# Designing a nanobody against a DUF433 protein

Target, a bacterial DUF433 domain-containing protein: MVTTGSGSELIVRKPRVQGGEPVIRGTRVPVRSIVIATQEYDGDLARVAHAFTIDEAAVRAALAYYERHTADIDRSIWEHEQAALS

Starting nanobody, numbered sequentially along its chain: QVQLVESGGGLVQAGDSLRLSCAASGRTDSDYLPGWFRQALGKEREFVAVIYRSSGLTYYTDSVKGRFTISRDNAKNTVYLQMNSLKPEDTAVYYCARSKSILFLRLRRNEGKVYWGQGTQVTVSS

The predicted pose of the binder on its target:
Amino acid sequence: MVTTGSGSELIVRKPRVQGGEPVIRGTRVPVRSIVIATQEYDGDLARVAHAFTIDEAAVRAALAYYERHTADIDRSIWEHEQAALS
Amino acid sequence: QVQLVESGGGLVQAGDSLRLSCAASGRTDSDYLPGWFRQALGKEREFVAVIYRSSGLTYYTDSVKGRFTISRDNAKNTVYLQMNSLKPEDTAVYYCARSKSILFLRLRRNEGKVYWGQGTQVTVSS
């Protein structure tokens, strides 16, 4: 009965939020941004959480999502990096 | 400490193929993204190819798509660049890179999160 994107999931996709990218529920913060920041802060998840004003649990949920959808997130990272350089 | 050694460069004619190798020695971190850059005389170092270790996705600069293929052999800690249908404009020093940063297109020569090889010359005559 409960479907993907229900009120219990921390990572959701909505058509009008970030082009449908997976985001932290209740925010516009994409999983992509969490993955990038985690690398920039050398795995300091508390610092990542503070930077985006989210709970560390949300950071961990985004990273777990990345482990399950690695190709999707890598593609999104590449596409945004390309767009920023052109 | 990680050291990267490129090999396989040389002088060839237009239309020829070359295969570049980049062997890593010392301690290798599986989180590093492998890739290739090149620098033609009088130009800035430019991105050529990258392979994302986690997904296996590969990306190329537009001028080499369909002609160049990046691959890796994890058992040998070696990354390859197969270069087919070479053109004079491919003439450059080719550098392999291993980057901890997932933002591979933003790498610079002196960035502290990247290891660079010494470079191997590829010269393609018409």
């Amino acid at each position: 009965m409960v479907t993907t994107g229900s009120g219990s999931e921390l990572i959701v996709r909505k058509p009008r939020v970030q082009g449908g990218e997976p985001v932290i529920r209740g925010t516009r913060v994409p999983v992509r941004s969490i993955v990038i920041a985690t690398q920039e802060y050398d795995g300091d998840l508390a610092r990542v959480a503070h930077a985006f004003t989210i709970d560390e649990a949300a950071v961990r949920a985004a990273l777990a999502y990345y482990e399950r959808h690695t190709a999707d997130i890598d593609r999104s990272i590449w596409e945004h990096e390309q767009a920023a350089l052109s | 400490q990680v050291q990267l050694v490129e090999s396989g460069g040389g002088l060839v004619q237009a239309g020829d193929s070359l295969r570049l190798s980049c062997a890593a020695s010392g301690r290798t971190d599986s989180d590093y993204l492998p890739g290739w850059f090149r620098q033609a005389l009088g130009k800035e170092r430019e991105f050529v190819a990258v392979i994302y270790r986690s997904s296996g996705l590969t990306y190329y600069t537009d001028s080499v798509k369909g002609r160049f293929t990046i691959s890796r052999d994890n058992a040998k800690n070696t990354v390859y660049l197969q270069m087919n249908s070479l053109k004079p404009e491919d003439t450059a020093v080719y550098y392999c890179a291993r980057s901890k940063s997932i933002l591979f297109l933003r790498l610079r020569r002196n960035e502290g999160k990247v290891y660079w090889g010494q470079g191997t010359q590829v010269t393609v005559s018409s």

All structures and effects on binding described here come from computation, not from experiment.

## Round 1

D31H+S54N+R108L is computed to be strongly favorable and becomes the template. In the binder's CDR2, Ser54 only grazes the target, whereas the longer Asn54 hydrogen-bonds to target Tyr66. Binder positions 31 (CDR1) and 108 (CDR3) make no stable contact before or after, but binder Arg106 gains a salt bridge to target Glu40. The amide's extra reach may help, though the edits share the credit.

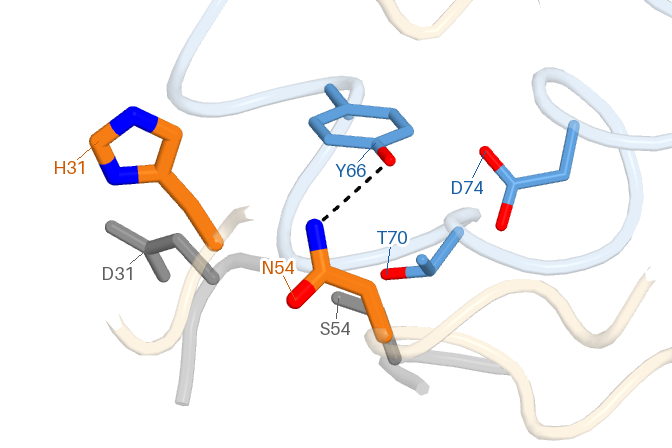
S54N and D31H with target Tyr66, Thr70 and Asp74, showing old side chains in gray, new ones in orange and target residues in blue. The close-ups each come from a single predicted structure, whose polar contacts are dashed; the text follows the consensus of the predictions, so the two can differ.

## Round 2

D29S+K100E is predicted to be advantageous, and both edits join the template. The binder's CDR3 trades a salt bridge, from Lys100 to target Asp42, for a backbone hydrogen bond from Glu100 to target Gln39. Binder position 29 stays out of contact, while binder Phe104 replaces Leu105 against target Trp78. Since a backbone bond needs no particular side chain, the benefit may come from how the loop settles.

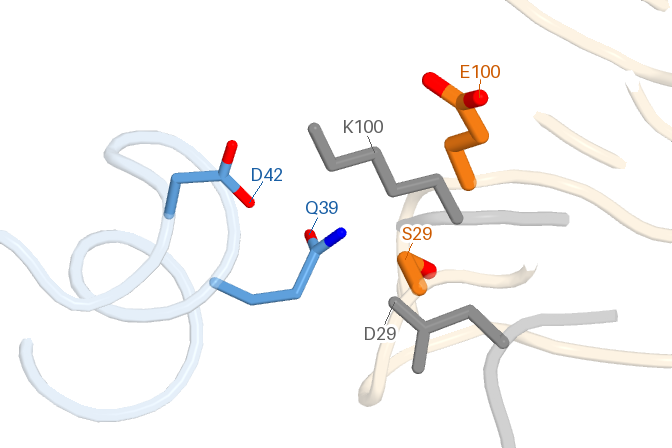
K100E and D29S with target Gln39 and Asp42.

## Round 3

The pair S101Q+L103F is computed to be unfavorable, so the template stays. Binder Ser101 hydrogen-bonds to target Glu40, but Gln101 merely brushes target Gln39. Binder Phe103 rests against target Ile36 and Glu81, just as leucine does. The binder also loses the Arg106 salt bridge and the packing of Phe104 on target Trp78, suggesting that the added bulk displaces CDR3.

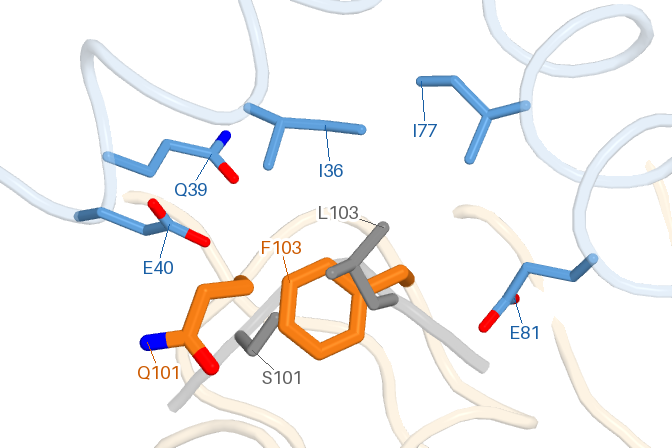
L103F and S101Q with target Ile36, Gln39, Glu40 and Glu81.

## Round 4

Y52N+Y59M+I102L is predicted to be advantageous and gives a new template. In CDR2, binder Asn52 keeps the tyrosine's packing against target Asp74 and Trp78 and adds a hydrogen bond to Asp74, whose carboxylate suits an amide donor. Binder Met59 takes over the tyrosine's contact with target Trp78.

In CDR3, Ile102 only skims the surface, while Leu102 lies against target Gln39, Asp74 and Ile77 and bonds to Gln39 through its backbone. Leucine branches farther from the main chain, which may fit better here. Binder His31 now engages target Tyr66, as Asn54 gives up its bond to that residue.

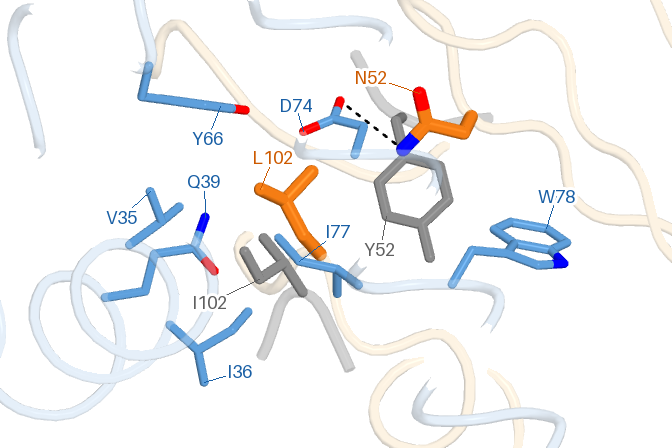
I102L and Y52N with target Gln39, Asp74, Ile77 and Trp78.

## Round 5

For H31K+E100R+S101F, the effect is computed to be strongly unfavorable, and the template is kept. In the template, binder His31 packs against target Tyr66 and hydrogen-bonds to it and to Glu67, while the backbones of binder residues 31 and 100 bond to target Gln39. The variant has no reliable placement, so contacts cannot explain the result. Losing the histidine ring or crowding position 101 could each contribute.

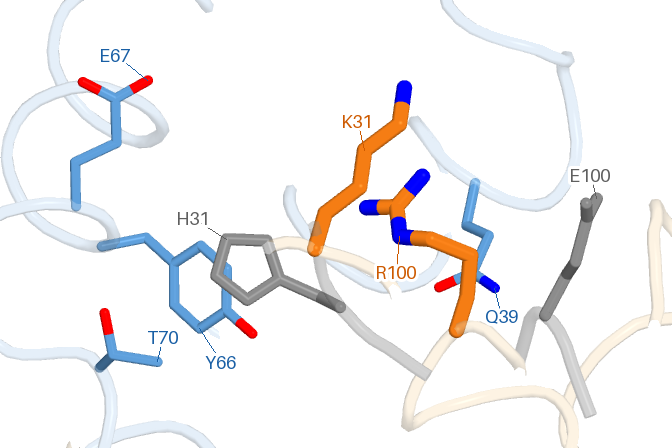
H31K and E100R with target Gln39, Tyr66 and Glu67.

## Round 6

N52P+T58V+F104M is predicted to be severely damaging and is dropped. The binder shifts, and its Pro52, which cannot donate a hydrogen bond, loses target Asp74 and Trp78. Binder Phe104 spans target Trp78, Glu81, Gln82 and Leu85, but Met104 retains only Trp78. A broad ring probably covers this helical face better than a flexible chain. Binder position 58 is peripheral in both designs.

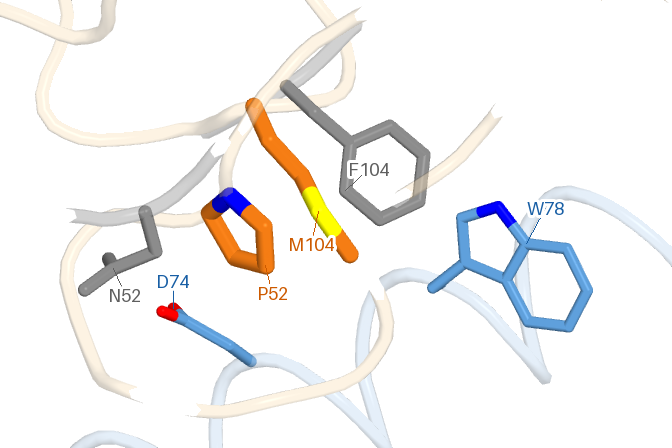
F104M and N52P with target Asp74 and Trp78, the old binder overlaid on the new pose.

## Round 7

Together, N52Y+F104R is computed to be highly unfavorable, leaving the template unchanged. Binder Arg104 forms a salt bridge with target Glu81 and a hydrogen bond with Gln82, yet among the ring's packing partners it keeps only Trp78. Binder Tyr52 lacks the hydrogen bond to target Asp74, and binder His31 releases target Tyr66 and Glu67. The new polar contacts apparently cannot offset these losses.

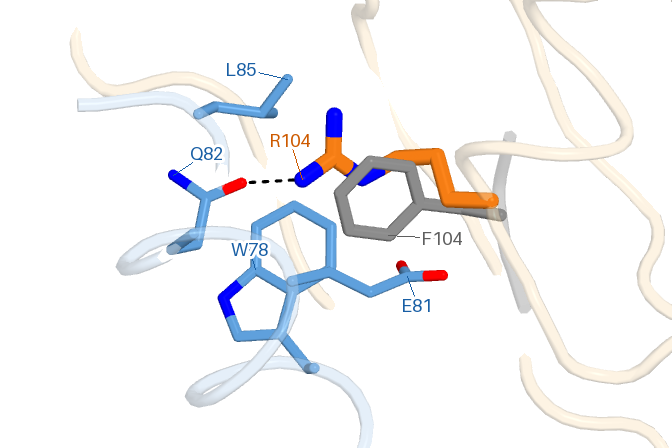
F104R with target Trp78, Glu81, Gln82 and Leu85.

## Round 8

V50L+N52L is predicted to be very damaging and is not retained. Binder Leu50 presses on target Trp78, which valine hardly reaches. Binder Leu52 preserves the packing of asparagine but cannot hydrogen-bond to target Asp74, and binder Asn54 loses its own bond to that residue. Covering a carboxylate without supplying a donor is a plausible cost.

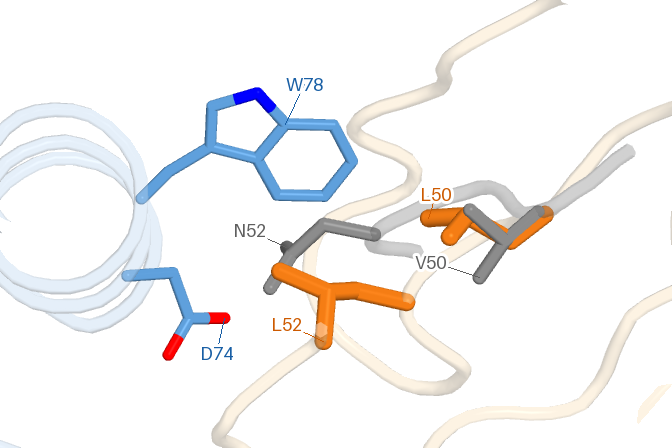
N52L and V50L with target Asp74 and Trp78.

## Round 9

The combination L57G+S101T+L103I is computed to be strongly unfavorable and is set aside. Glycine removes the binder side chain that lies against target Arg75 and Trp78. The other edits put branching next to the CDR3 backbone, where binder Leu103 meets target Ile36 and Glu81. Either change could loosen the fit, but the variant's placement is too uncertain to tell.

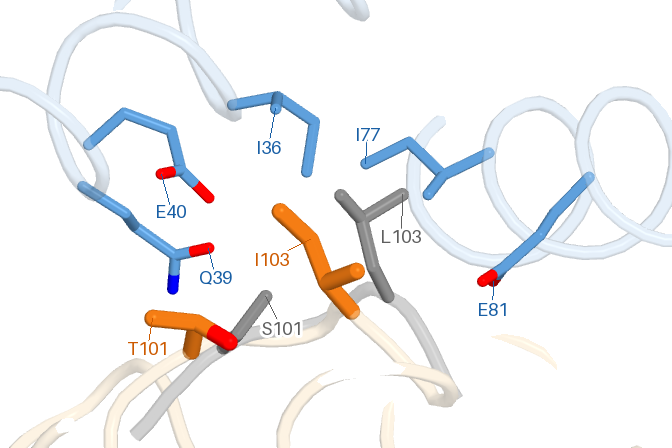
L103I and S101T with target Ile36, Gln39, Glu40 and Glu81, the variant overlaid on the template's pose.

## Round 10

H31N+N54D+L102K is predicted to be heavily damaging, so the template stands. The binder moves, and its Lys102 forms a salt bridge with target Asp74 in place of leucine's packing. Binder Asn31 and Asp54 hold no lasting contact. Asp54 may be repelled by target Asp74, to which the asparagine donates a hydrogen bond.

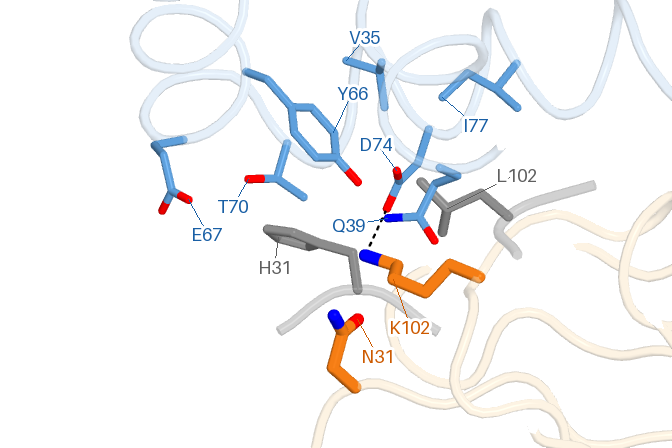
L102K and H31N with target Gln39, Tyr66, Asp74 and Ile77.

## Round 11

H31D+S55G+L57S is computed to be very unfavorable and is discarded. Binder Asp31 makes none of the histidine's contacts, perhaps partly because target Glu67 is also acidic. In CDR2, Gly55 gives up serine's contact with target Ala71 and Arg75, and Ser57 keeps Trp78 but not Arg75. Trimming these side chains seems to leave the loop poorly supported.

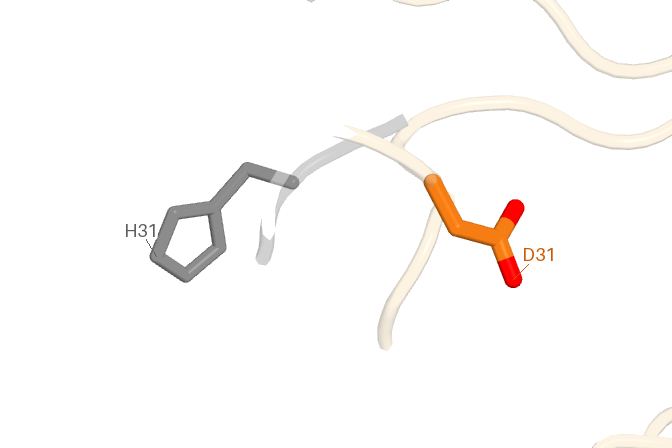
H31D with the old binder overlaid on the new pose and no target residue near enough to draw.

## Round 12

N52Y+L102I, which restores two starting residues, is predicted to be damaging and is not adopted. Binder Tyr52 still lies against target Asp74 and Trp78, without the hydrogen bond. Binder Ile102 holds only target Gln39, and binder His31 loses target Tyr66 and Glu67. Because Met59 remains, this supports the value of binder Asn52 and Leu102 as a pair, without separating them.

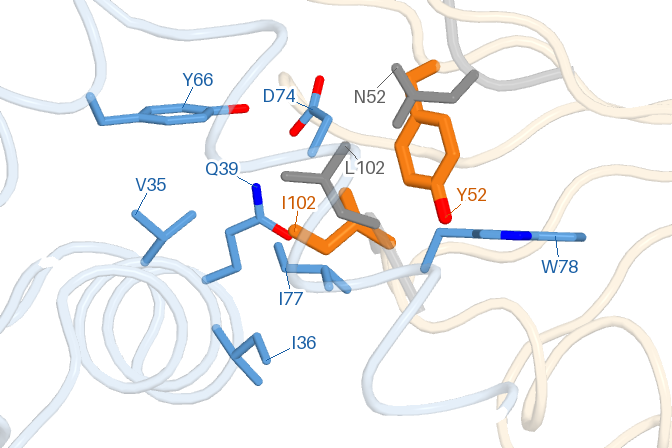
L102I and N52Y with target Gln39, Asp74, Ile77 and Trp78.

## Round 13

With N54K+S55R+S101A, the change is computed to be strongly unfavorable, and the template is retained. Binder Lys54 just brushes target Thr70 and loses the bond to Asp74, while binder Arg55 finds no stable partner. Despite the nearby acid, neither forms a salt bridge, possibly because both are too long for this close approach. Binder Ala101 stays marginal, and His31 detaches from target Gln39 and Tyr66.

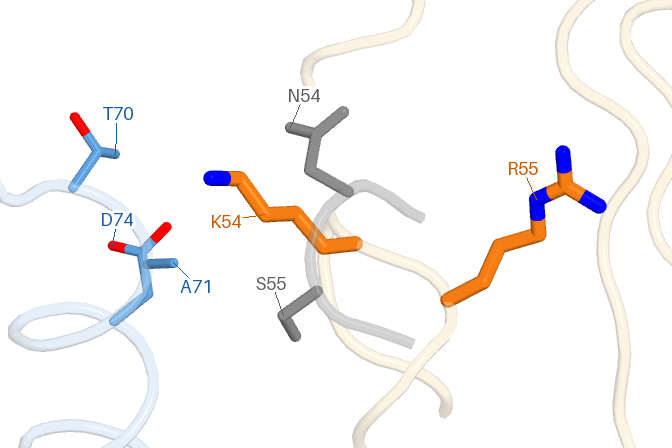
N54K and S55R with target Thr70, Ala71 and Asp74, the old binder overlaid on the new pose.

## Round 14

S101G+L102V is predicted to be severely damaging and goes no further. Binder Val102 keeps the backbone bond to target Gln39 and the contact with Asp74, but no longer packs against Gln39 or Ile77. Binder Phe104 also leaves target Trp78. Valine may be too short, and glycine at binder position 101 may make CDR3 too flexible.

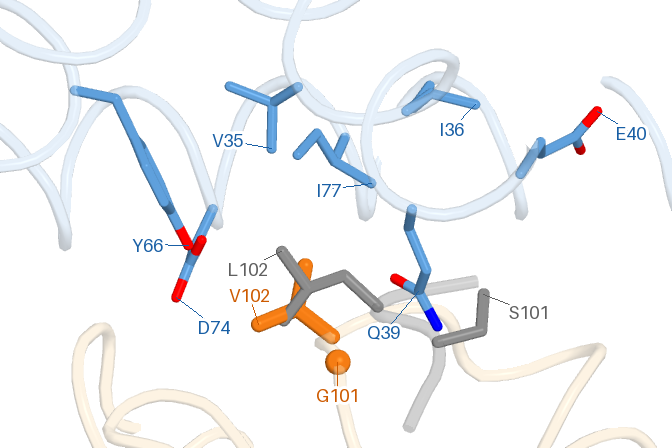
L102V and S101G with target Gln39, Asp74 and Ile77.

## Round 15

V50P+L57M+L102D is computed to be highly unfavorable and does not replace the template. No dependable pose emerges, so any explanation is tentative. Binder Asp102 would put a negative charge where leucine meets target Ile77 and the acidic Asp74. Pro50 could distort the binder's strand, while Met57 alters the side chain facing target Arg75 and Trp78.

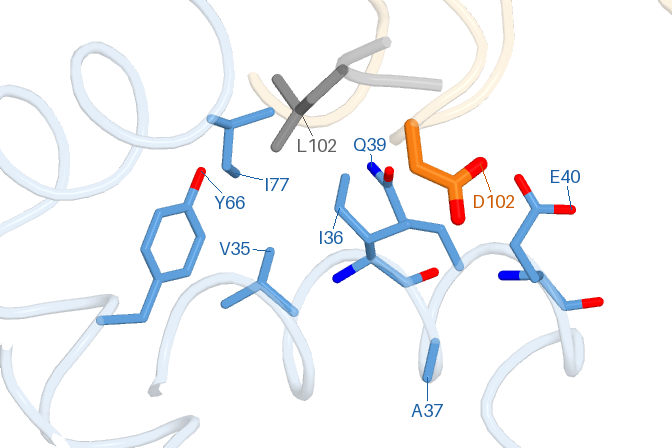
L102D with target Val35, Ile36, Gln39 and Ile77, the variant overlaid on the template's pose.

## Round 16

L33F+N52L+S101K is predicted to be very damaging and is left out. The variant cannot be placed with confidence, so its contacts are unknown. Leu52 again removes the binder's donor to target Asp74. The other edits enlarge binder residues that only graze the target, Leu33 near Trp78 and Ser101 near Gln39 and Glu40.

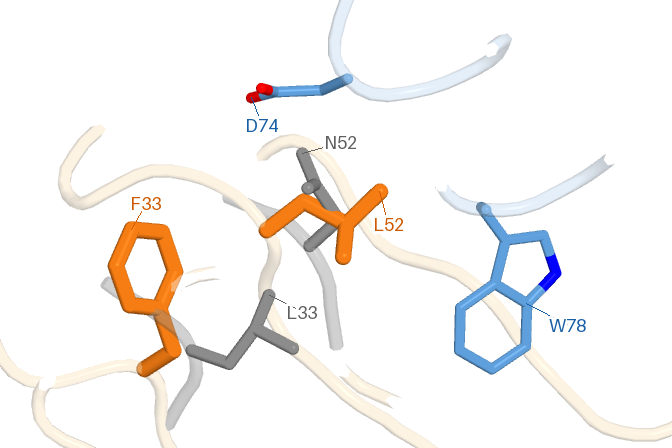
N52L and L33F with target Asp74 and Trp78.

## What the predictions favor

The best design is the template from round 4, carrying D29S+D31H+Y52N+S54N+Y59M+K100E+I102L+R108L. It is computed to be much more favorable than the start, with a confidently modelled interface.

Final nanobody: QVQLVESGGGLVQAGDSLRLSCAASGRTSSHYLPGWFRQALGKEREFVAVINRNSGLTMYTDSVKGRFTISRDNAKNTVYLQMNSLKPEDTAVYYCARSESLLFLRLLRNEGKVYWGQGTQVTVSS

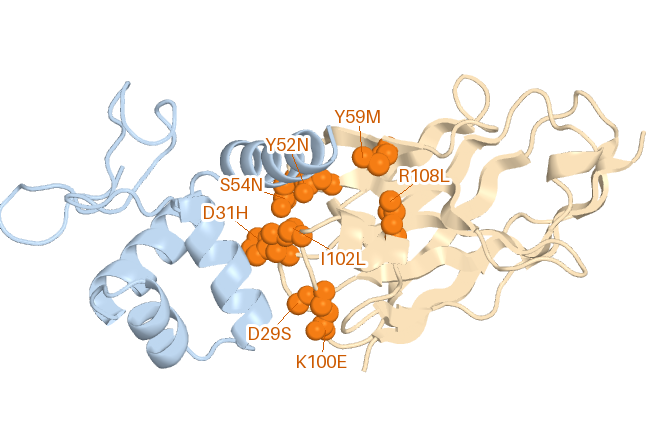
The final complex, with the target in pale blue, the binder in pale orange and side chains that differ from the start as orange spheres.

Because every round combines edits, preferences at single positions are inferences. On this helical surface, the predictions favor compact hydrogen-bond donors around the target's acidic residues: binder Asn52 and Asn54 at target Asp74, and binder His31 at target Glu67 and Tyr66. Target Gln39 and Glu81 bond to the binder's backbone, so loop shape probably matters too, and binder Arg106 pairs with target Glu40.

Hydrophobic side chains carry much of the rest. Binder Leu57, Met59 and Phe104 surround target Trp78, with Phe104 and Leu105 extending to target Leu85. Binder Leu102 covers target Ile77, and Leu103 meets target Ile36. Small serines appear to suit binder positions 55 and 101.

The predictions argue against removing the donor at binder position 52, trimming Leu57 or Leu102, placing acids near target Asp74 or Glu67, and trading the packing of binder Leu102 or Phe104 for a salt bridge.